Binder design against sarcosine oxidase subunit gamma

The target is sarcosine oxidase subunit gamma from Alphaproteobacteria.

Target sequence: MAKKHNLPLRGVNSDGASVQVNEVEVGYLVQLAGWGNFADAADKALRSQSLSIPTDYRAPVSRGMMTVWRIAPDRVLVRSDSKLEFASTNDLVALDLSQARVCLTLDGPGTAGLLSRVIALDFDELLFPIGTFVQTSLHHVGVLVERQRRDQLTVIIPTTWARSLTDYLISHLALAV

Starting minibinder, the first reference: SRSERLEALLREEVQEEFDNFFSENDDDDDDDYEEILERFLDLLDYLIERYGEEIVVRVFFRR

Predicted complex (target, then binder):
């Protein structure tokens, strides 16, 4: 039987800076995708939730416990703690991803250092400000990374890779015995 | 049509899962062939349950 790490788990970088790794529920997650009239169609659908389509591919639109990320000119990802229902239209399709993704939180002064070793991005706060996100690769797997606070980032990961990527991240930390 | 557009989105999800799997297992290390096969069959079961056999078969056999 393969050994599993229990979360939340605290480790340290080689410089002693700590990182806590935890898995949290993604809640409800829906991808809205469309075509040439996508921006208008998606904005209409989001307005019923008092949201709007983001125009920035690095900054979400948020209201309460709802977040909208623009991940392509013709796609948004919508997260909520309550069930999302979008009306069917000829310009917009919705794909429920609630069970296809999980969310990791990384918290502590060592978080940027850890992620810098495993993601090819600059995690300096000037280049990755609080409240922004990127789509990138973590160990060849596509992920969404968002900075919640200076030392807290979240990573949205395919469910099928959650265990493997968690173990990969932990393997880059020194753990207390 | 909308059903064609939804099918394309579903195929992208399935394709990404196969791409991830084969990227992880493209090393020249075959000492765990039985374990790799078991993980692949588990992936297929997951994808078929979530996306349907027709989509999964089309993606896998058509590249």
């Amino acid at each position: 039987m393969a050994k599993k790490h229990n979360l939340p788990l605290r480790g340290v970088n080689s410089d002693g800076a700590s990182v806590q790794v935890n898995e949290v529920e993604v809640g409800y997650l829906v991808q809205l995708a469309g075509w040439g009239n996508f921006a208008d169609a998606a904005d209409k659908a989001l307005r019923s939730q008092s949201l709007s389509i983001p125009t920035d591919y690095r900054a979400p639109v948020s209201r309460g416990m709802m977040t909208v990320w623009r991940i392509a000119p013709d796609r948004v990802l919508v997260r909520s703690d309550s069930k999302l229902e979008f009306a069917s239209t000829n310009d917009l399709v919705a794909l429920d991803l609630s069970q296809a993704r999980v969310c990791l939180t990384l918290d502590g002064p060592g978080t940027a250092g850890l992620l810098s070793r495993v993601i090819a991005l600059d995690f300096d706060e000037l280049l990755f400000p609080i409240g922004t996100f990127v789509q990138t690769s973590l160990h060849h797997v596509g992920v969404l990374v968002e900075r919640q606070r200076r030392d807290q980032l979240t990573v949205i990961i395919p469910t099928t890779w959650a265990r493997s990527l968690t173990d990969y991240l932990i393997s880059h930390l020194a753990l207390a015995v | 049509s909308r059903s064609e557009r939804l099918e394309a989105l579903l195929r992208e999800e399935v394709q990404e899962e196969f791409d991830n799997f084969f990227s992880e297992n493209d090393d020249d290390d075959d000492d765990d062939y039985e374990e790799i096969l078991e993980r692949f069959l588990d992936l297929l079961d997951y994808l078929i349950e979530r996306y349907g056999e027709e989509i999964v078969v089309r993606v896998f056999f058509r590249r």

All structures and binding effects here, however plausible, are computed predictions rather than measurements.

Candidate 1. In the binder, L6 grazes target V93 and A94, E13 forms a salt bridge with target R101, E17 hydrogen-bonds to target T160, and E24 rests on target H140 and W161. If the reference acquires L6I, E13W, E17L and E24V, which way does predicted binding move? Result: sharply downward, and the reference stays. No reliable pose emerges. Replacing three glutamates with hydrophobic residues probably removes polar anchors, though no single change can be blamed.

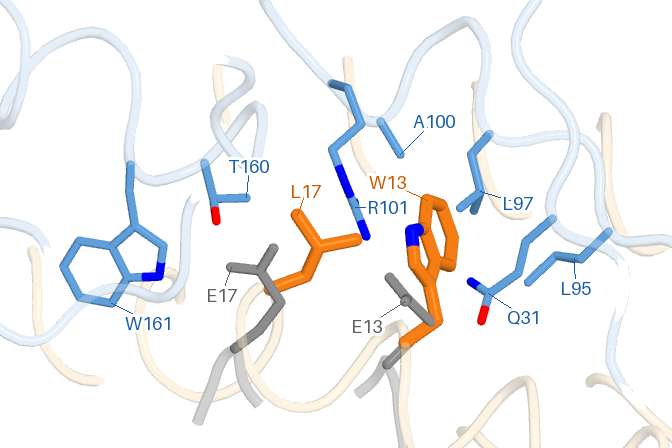
E13W and E17L near target L97, R101 and T160, with old side chains gray, new ones orange and target residues blue. Here and below, any dashes link polar atoms that lie close in one sampled model; the discussion ignores those that don't recur across predictions.

Candidate 2. Binder E12 pairs with target R75, while N20 contacts target H140 and W161. With E12Q and N20D, does the candidate retain, exceed or fall short of the reference's predicted binding? Result: it falls far short. D20 lies against target V141 and W161, but Q12 only brushes target R75. Losing that salt bridge is a likely cost.

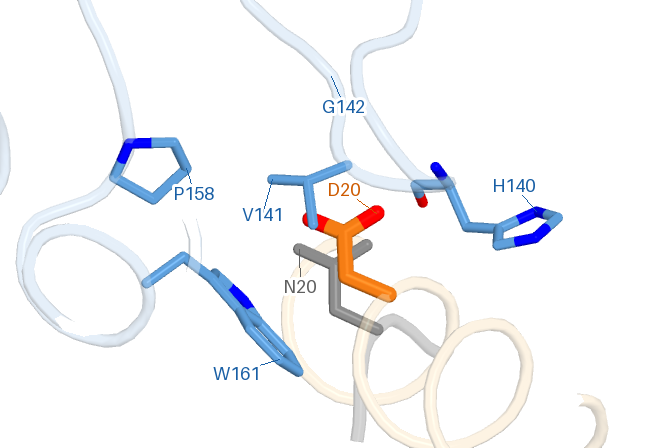
N20D beside target H140, V141 and W161.

Candidate 3. Binder R5 leans on target W35, L9 on target A33 and L95, and E24 on target H140 and W161, while R50 hydrogen-bonds to the backbone of target D96. Do R5A, L9R, E24Y and R50E leave less predicted affinity than the reference has? Result: yes, much less. The binder cannot be placed with confidence. Plausibly, R9 brings charge into a hydrophobic patch and E50 repels target D96.

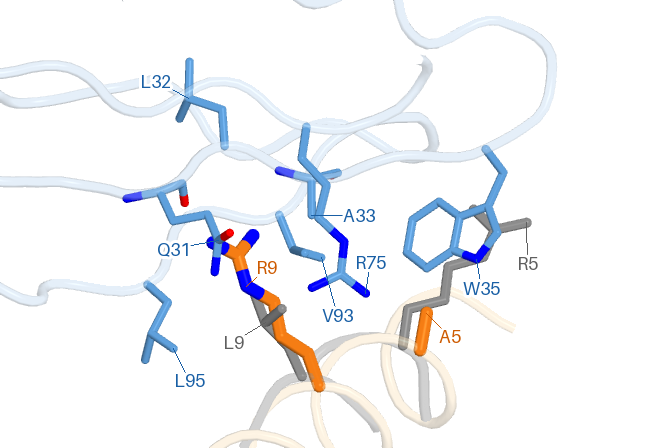
L9R and R5A, laid onto the reference pose, near target A33, W35 and L95.

Candidate 4. Binder L9 touches target A33 and L95, while N20, S23 and E24 gather around target H140 and W161. How do L9I, N20I, S23N and E24T change predicted affinity? Result: they lower it. The pose shifts, with I9 meeting target A33, W35 and V93, and I20 meeting target T160 and W161. Binder positions 23 and 24 disengage and E17 loses its hydrogen bond to target T160, which may outweigh the new packing.

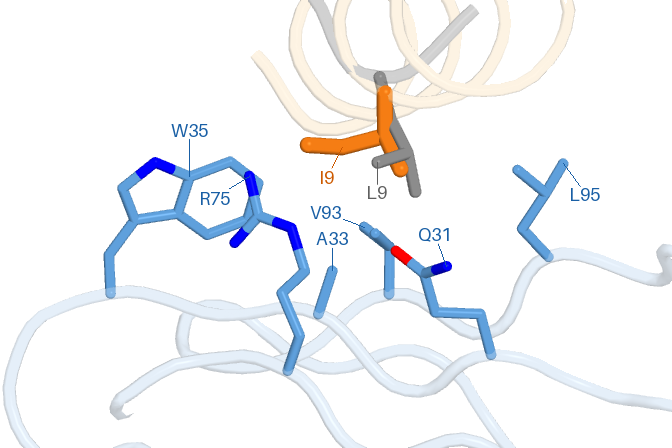
L9I among target A33, W35, V93 and L95.

Candidate 5. Binder F21 only grazes target W161, and D31, on the second helix, has no lasting target contact. Do F21I and D31E improve predicted binding? Result: yes, it goes up, and this candidate becomes the reference. In a shifted pose, I21 sits against target T160 and W161, and E31 hydrogen-bonds to target H140 and S164. Binder D32 also gains a salt bridge with target K4. Glutamate's extra reach and isoleucine's smaller shape may both help.

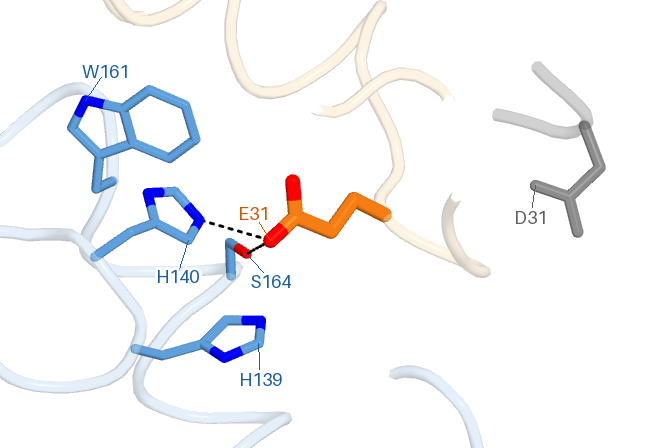
D31E near target H140 and S164, with the old binder laid onto the new pose.

Candidate 6. Binder L6 lightly touches target V93, A94 and L95, while Y46 hydrogen-bonds to target D96 and rests on target Q99. True or false: L6W and Y46R change predicted binding very little? Result: false; it deteriorates greatly. No dependable pose is found. Tryptophan may be too bulky beside the target strand, but its effect cannot be separated from that of Y46R.

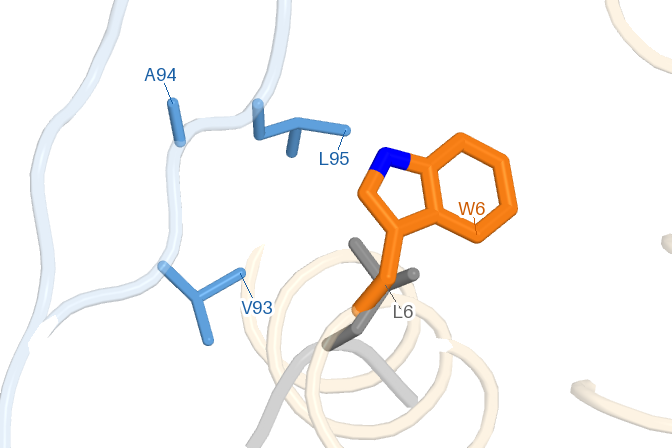
L6W beside target V93, A94 and L95.

Candidate 7. Binder L10 lies against target L95, and E17 now touches target T160 and hydrogen-bonds to target W161. If the reference takes on L10T and E17K, where does predicted binding go? Result: steeply downward. The model settles on no clear pose. Threonine probably covers the target leucine poorly, and lysine cannot accept hydrogen bonds as a carboxylate does.

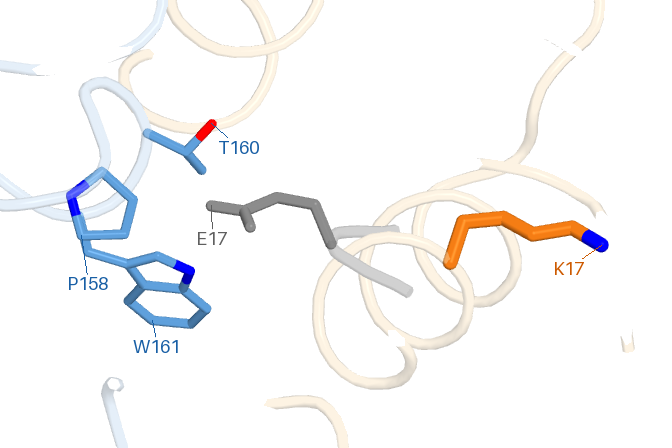
E17K, laid onto the reference pose, near target P158, T160 and W161.

Candidate 8. Binder L9 contacts target A33 and L95, E17 contacts target T160 and W161, D32 pairs with target K4, and Y46 hydrogen-bonds to target D96. With L9V, E17D, D32E and Y46D, does predicted binding match, exceed or fall short of the reference's? Result: it far exceeds it, and all four changes enter the new reference. The pose shifts so that V9 nestles against target A33 and W35, D17 hydrogen-bonds to both backbone and side chain of target T160, and E32 bonds to target S164. Binder L6 gains packing on target L95, and E13 a hydrogen bond to target Q31. Shorter side chains at 9 and 17 may let the first helix seat more closely. D46 touches target Q99 but sits near the like charge of target D96, so not every change need be helping.

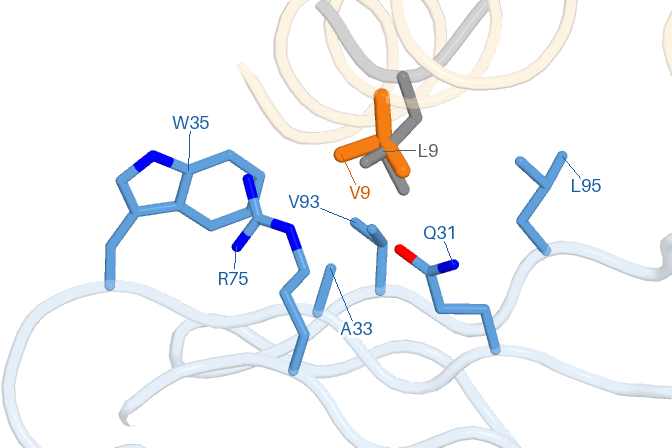
L9V among target A33, W35 and L95.

Candidate 9. Binder E12 pairs with target R75, I36 grazes target T160 and S164, D42 has no steady partner, and L43 rests on target A100 and T159. Do E12I, I36Q, D42P and L43F leave less predicted affinity? Result: yes, far less. Q36 hydrogen-bonds to the backbone of target T160 and F43 meets target L97, Q99 and A100, but I12 cannot keep the salt bridge, and binder E31 loses its own to target R163. Proline, lacking a backbone hydrogen-bond donor, may also distort the second helix.

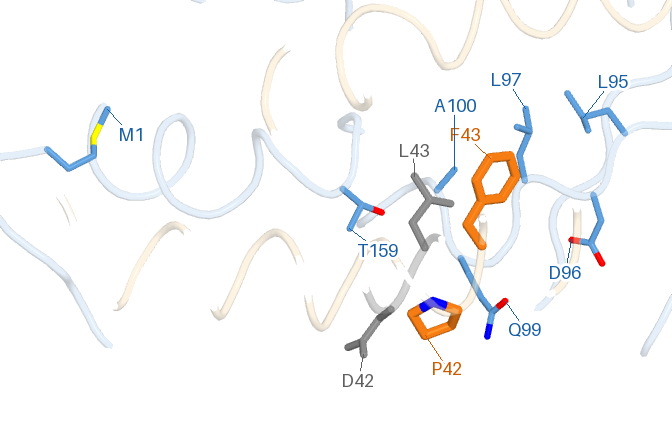
L43F and D42P near target L97, Q99, A100 and T159.

Candidate 10. Binder R5 contacts target W35 and N90, L10 covers target L95, D17 bonds to target T160, and R39 forms a salt bridge with target E23. How do R5W, L10K, D17N and R39F affect predicted affinity? Result: they lower it greatly. No trustworthy pose remains. Likely costs include the loss of R39's charge pairing and a lysine placed against a hydrophobic surface.

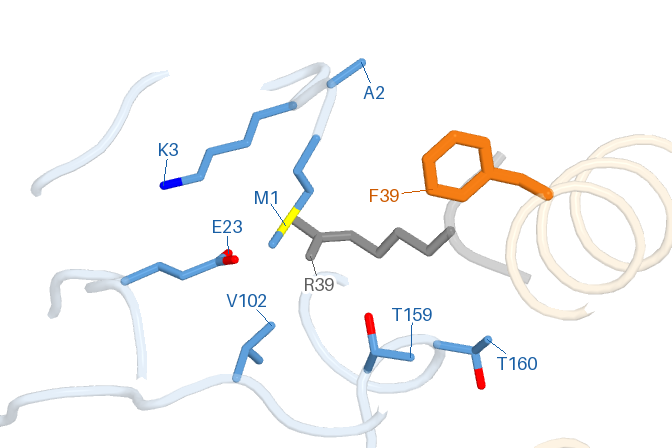
R39F, laid onto the reference pose, near target E23, T159 and T160.

Candidate 11. Binder R2 hydrogen-bonds to target S88 and N90, while D28, in the binder's loop, makes no steady contact. Are R2P and D28Y expected to improve binding? Result: no, predicted binding is much worse. Y28 gains contacts with target W161 and S164, but P2 has no partner, the pose shifts, and binder L6 and L10 leave target L95. This suggests that the new loop contact cannot repay a loosened first helix.

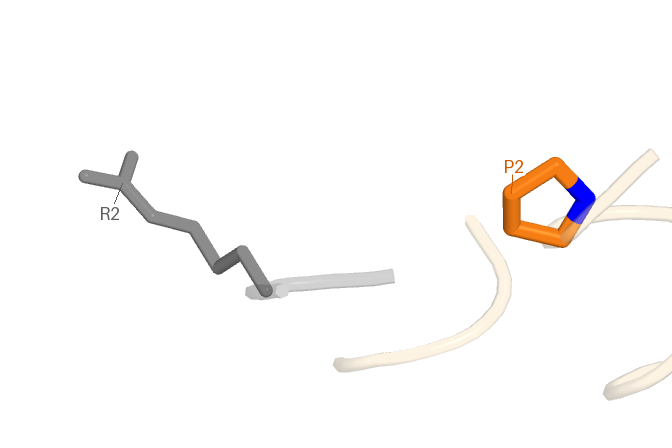
R2P, with the old binder laid onto the new pose and no target residue drawn.

Candidate 12. Binder N25 has no lasting target contact, and L47 only skims target D96. True or false: N25G and L47Y make little difference to predicted binding? Result: false; it drops sharply. G25 still has no partner and Y47 merely brushes target D96, L97 and A100, so the local contacts do not explain the drop. The effect may be indirect, since binder L6 and L10 again lose target L95.

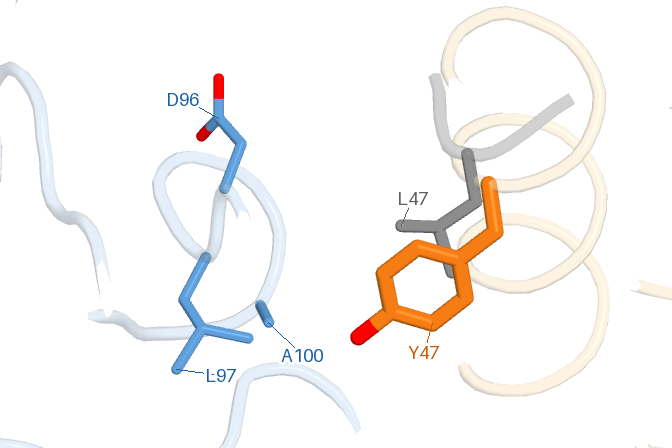
L47Y beside target D96, L97 and A100.

Candidate 13. Binder R5 contacts target W35 and N90, D17 bonds to target T160, E38 grazes target A2, and D46 lies by target D96 and Q99. Were the reference to acquire R5D, D17Y, E38S and D46M, which way would predicted binding move? Result: far downward. The pose is unresolved. Tyrosine probably fits poorly where the short aspartate bonds, and D5 lacks arginine's long surface for covering target W35.

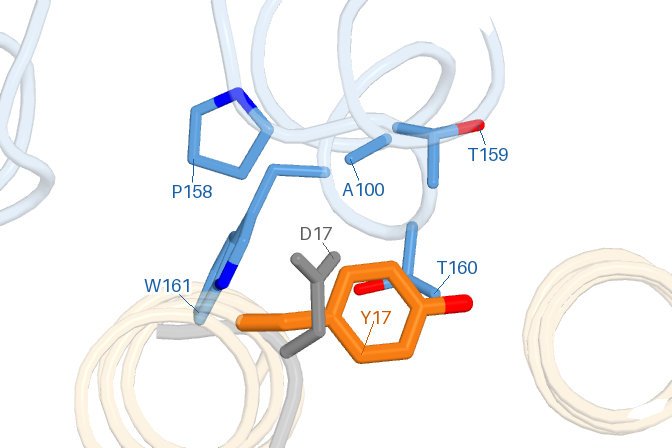
D17Y, laid onto the reference pose, near target P158, T159, T160 and W161.

Candidate 14. Binder E16 touches target V141 and P158 and bonds to target G142 and W161. D17 bonds to target T160, I36 skims target T160 and S164, and D46 neighbors target D96. With E16Q, D17Q, I36M and D46N, does the candidate retain, exceed or fall short of the reference's predicted binding? Result: it falls far short. Q17 hydrogen-bonds to target A100, T159 and T160, M36 meets target T160 and W161, and N46 removes a like-charge pairing. However, Q16 keeps only target P158, binder L6 loses target L95, and E13 loses target Q31. New hydrogen bonds apparently do not offset poorer seating along the helix.

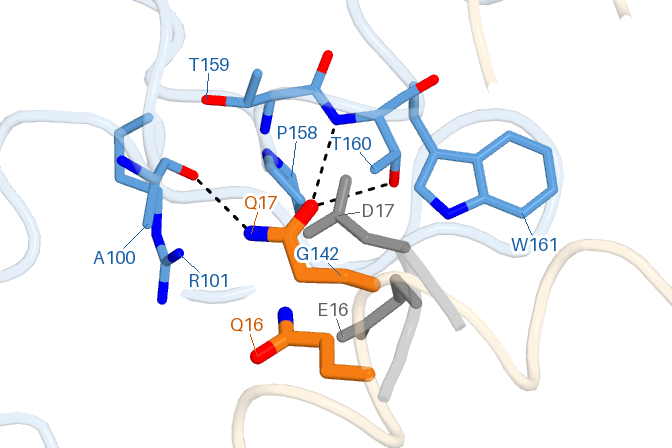
D17Q and E16Q near target A100, G142, P158 and T160.

Candidate 15. Binder V9 sits on target A33 and W35, D17 bonds to target T160, E31 pairs with target R163, and D46 touches target Q99. Do V9L, D17E, E31D and D46Y, all returns to starting residues, leave less predicted affinity? Result: yes, much less. L9 regains target L95 and Y46 bonds to target D96, but E17 lacks the bond to the target T160 backbone and D31 loses the salt bridge. Binder L6 and E13 also give up the contacts gained in candidate 8. Side-chain length seems to matter even when charge is preserved.

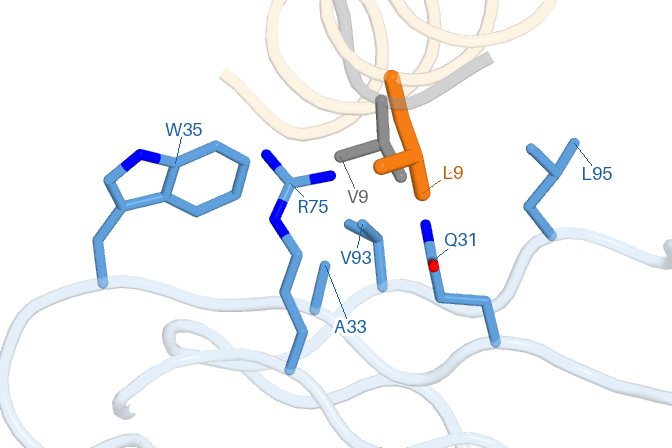
V9L among target A33, W35 and L95.

Candidate 16. Binder E13 forms a salt bridge with target R101, hydrogen-bonds to target Q31 and lies across target L95 and L97, while D17 bonds to target T160. What do E13Q and D17H do to predicted affinity? Result: they reduce it severely. No convincing pose is found. Removing both carboxylates probably weakens the polar center of the interface, although their separate roles are untested.

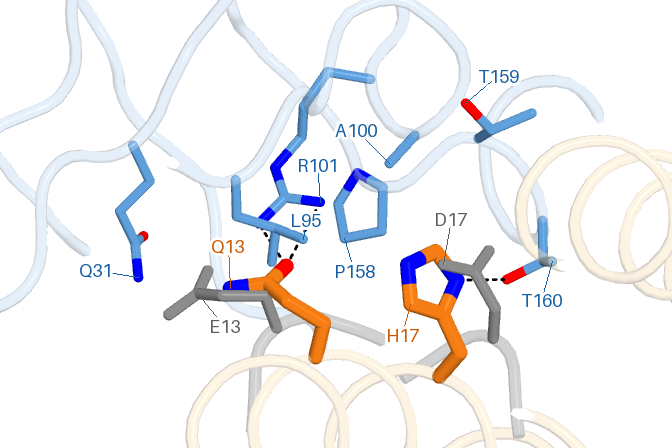
D17H and E13Q near target Q31, R101 and T160.

Candidate 17. Binder L6 and L10 both press against target L95. Do L6E and L10F strengthen predicted binding? Result: no, it is far weaker, and the reference stays. The binder's placement is uncertain. A charge at 6 and a larger, rigid ring at 10 may each suit this hydrophobic contact less well than leucine.

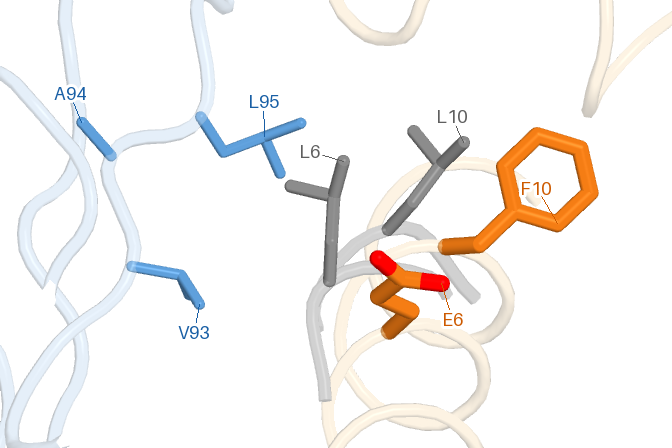
L6E and L10F, laid onto the reference pose, near target V93, A94 and L95.

The best design overall is candidate 8, which carries L9V, E17D, F21I, D31E, D32E and Y46D. It is predicted to bind far better than the start, with a confidently modelled interface.

Final sequence: SRSERLEAVLREEVQEDFDNIFSENDDDDDEEYEEILERFLDLLDDLIERYGEEIVVRVFFRR

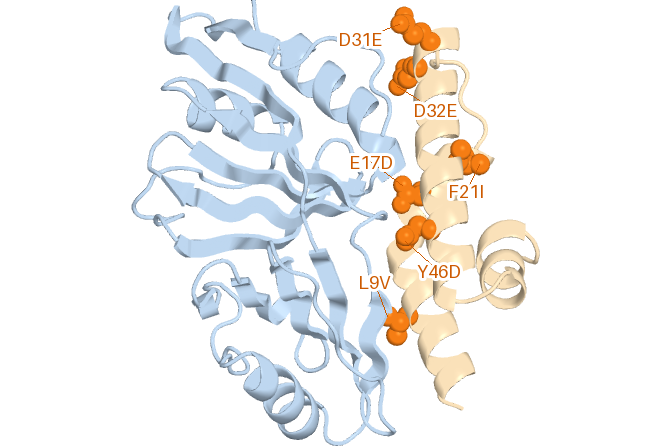
The whole final complex, with the target pale blue, the binder pale orange and side chains that differ from the start as orange spheres.

For this target, the predictions favor a first helix with modest aliphatic side chains followed by acidic ones. Binder L6 and L10 cover target L95, and V9 fits against target A33 and W35. Binder E12 and E13 pair with target R75 and R101, E16 bonds to the backbone of target G142, and the short D17 joins N20 in bonding to target T160. Arginines at binder positions 2 and 5 hold the target loop from S88 to N90.

On the second helix, the predictions favor long charged side chains: binder E31 and E35 for target R163, E32 for target S164, R39 for target E23, and R50 for target D96. Binder F40 and L43 add hydrophobic packing around target T160, T159 and A100.

The predictions disfavor charge or aromatic bulk at binder positions 6, 9 and 10, loss of the acids at 12, 13, 16 and 17, a longer residue at 17, and proline in the helices. Because every candidate combines changes, these preferences are inferences about individual positions. Across them, keeping the first helix seated appears to count for more than adding contacts elsewhere.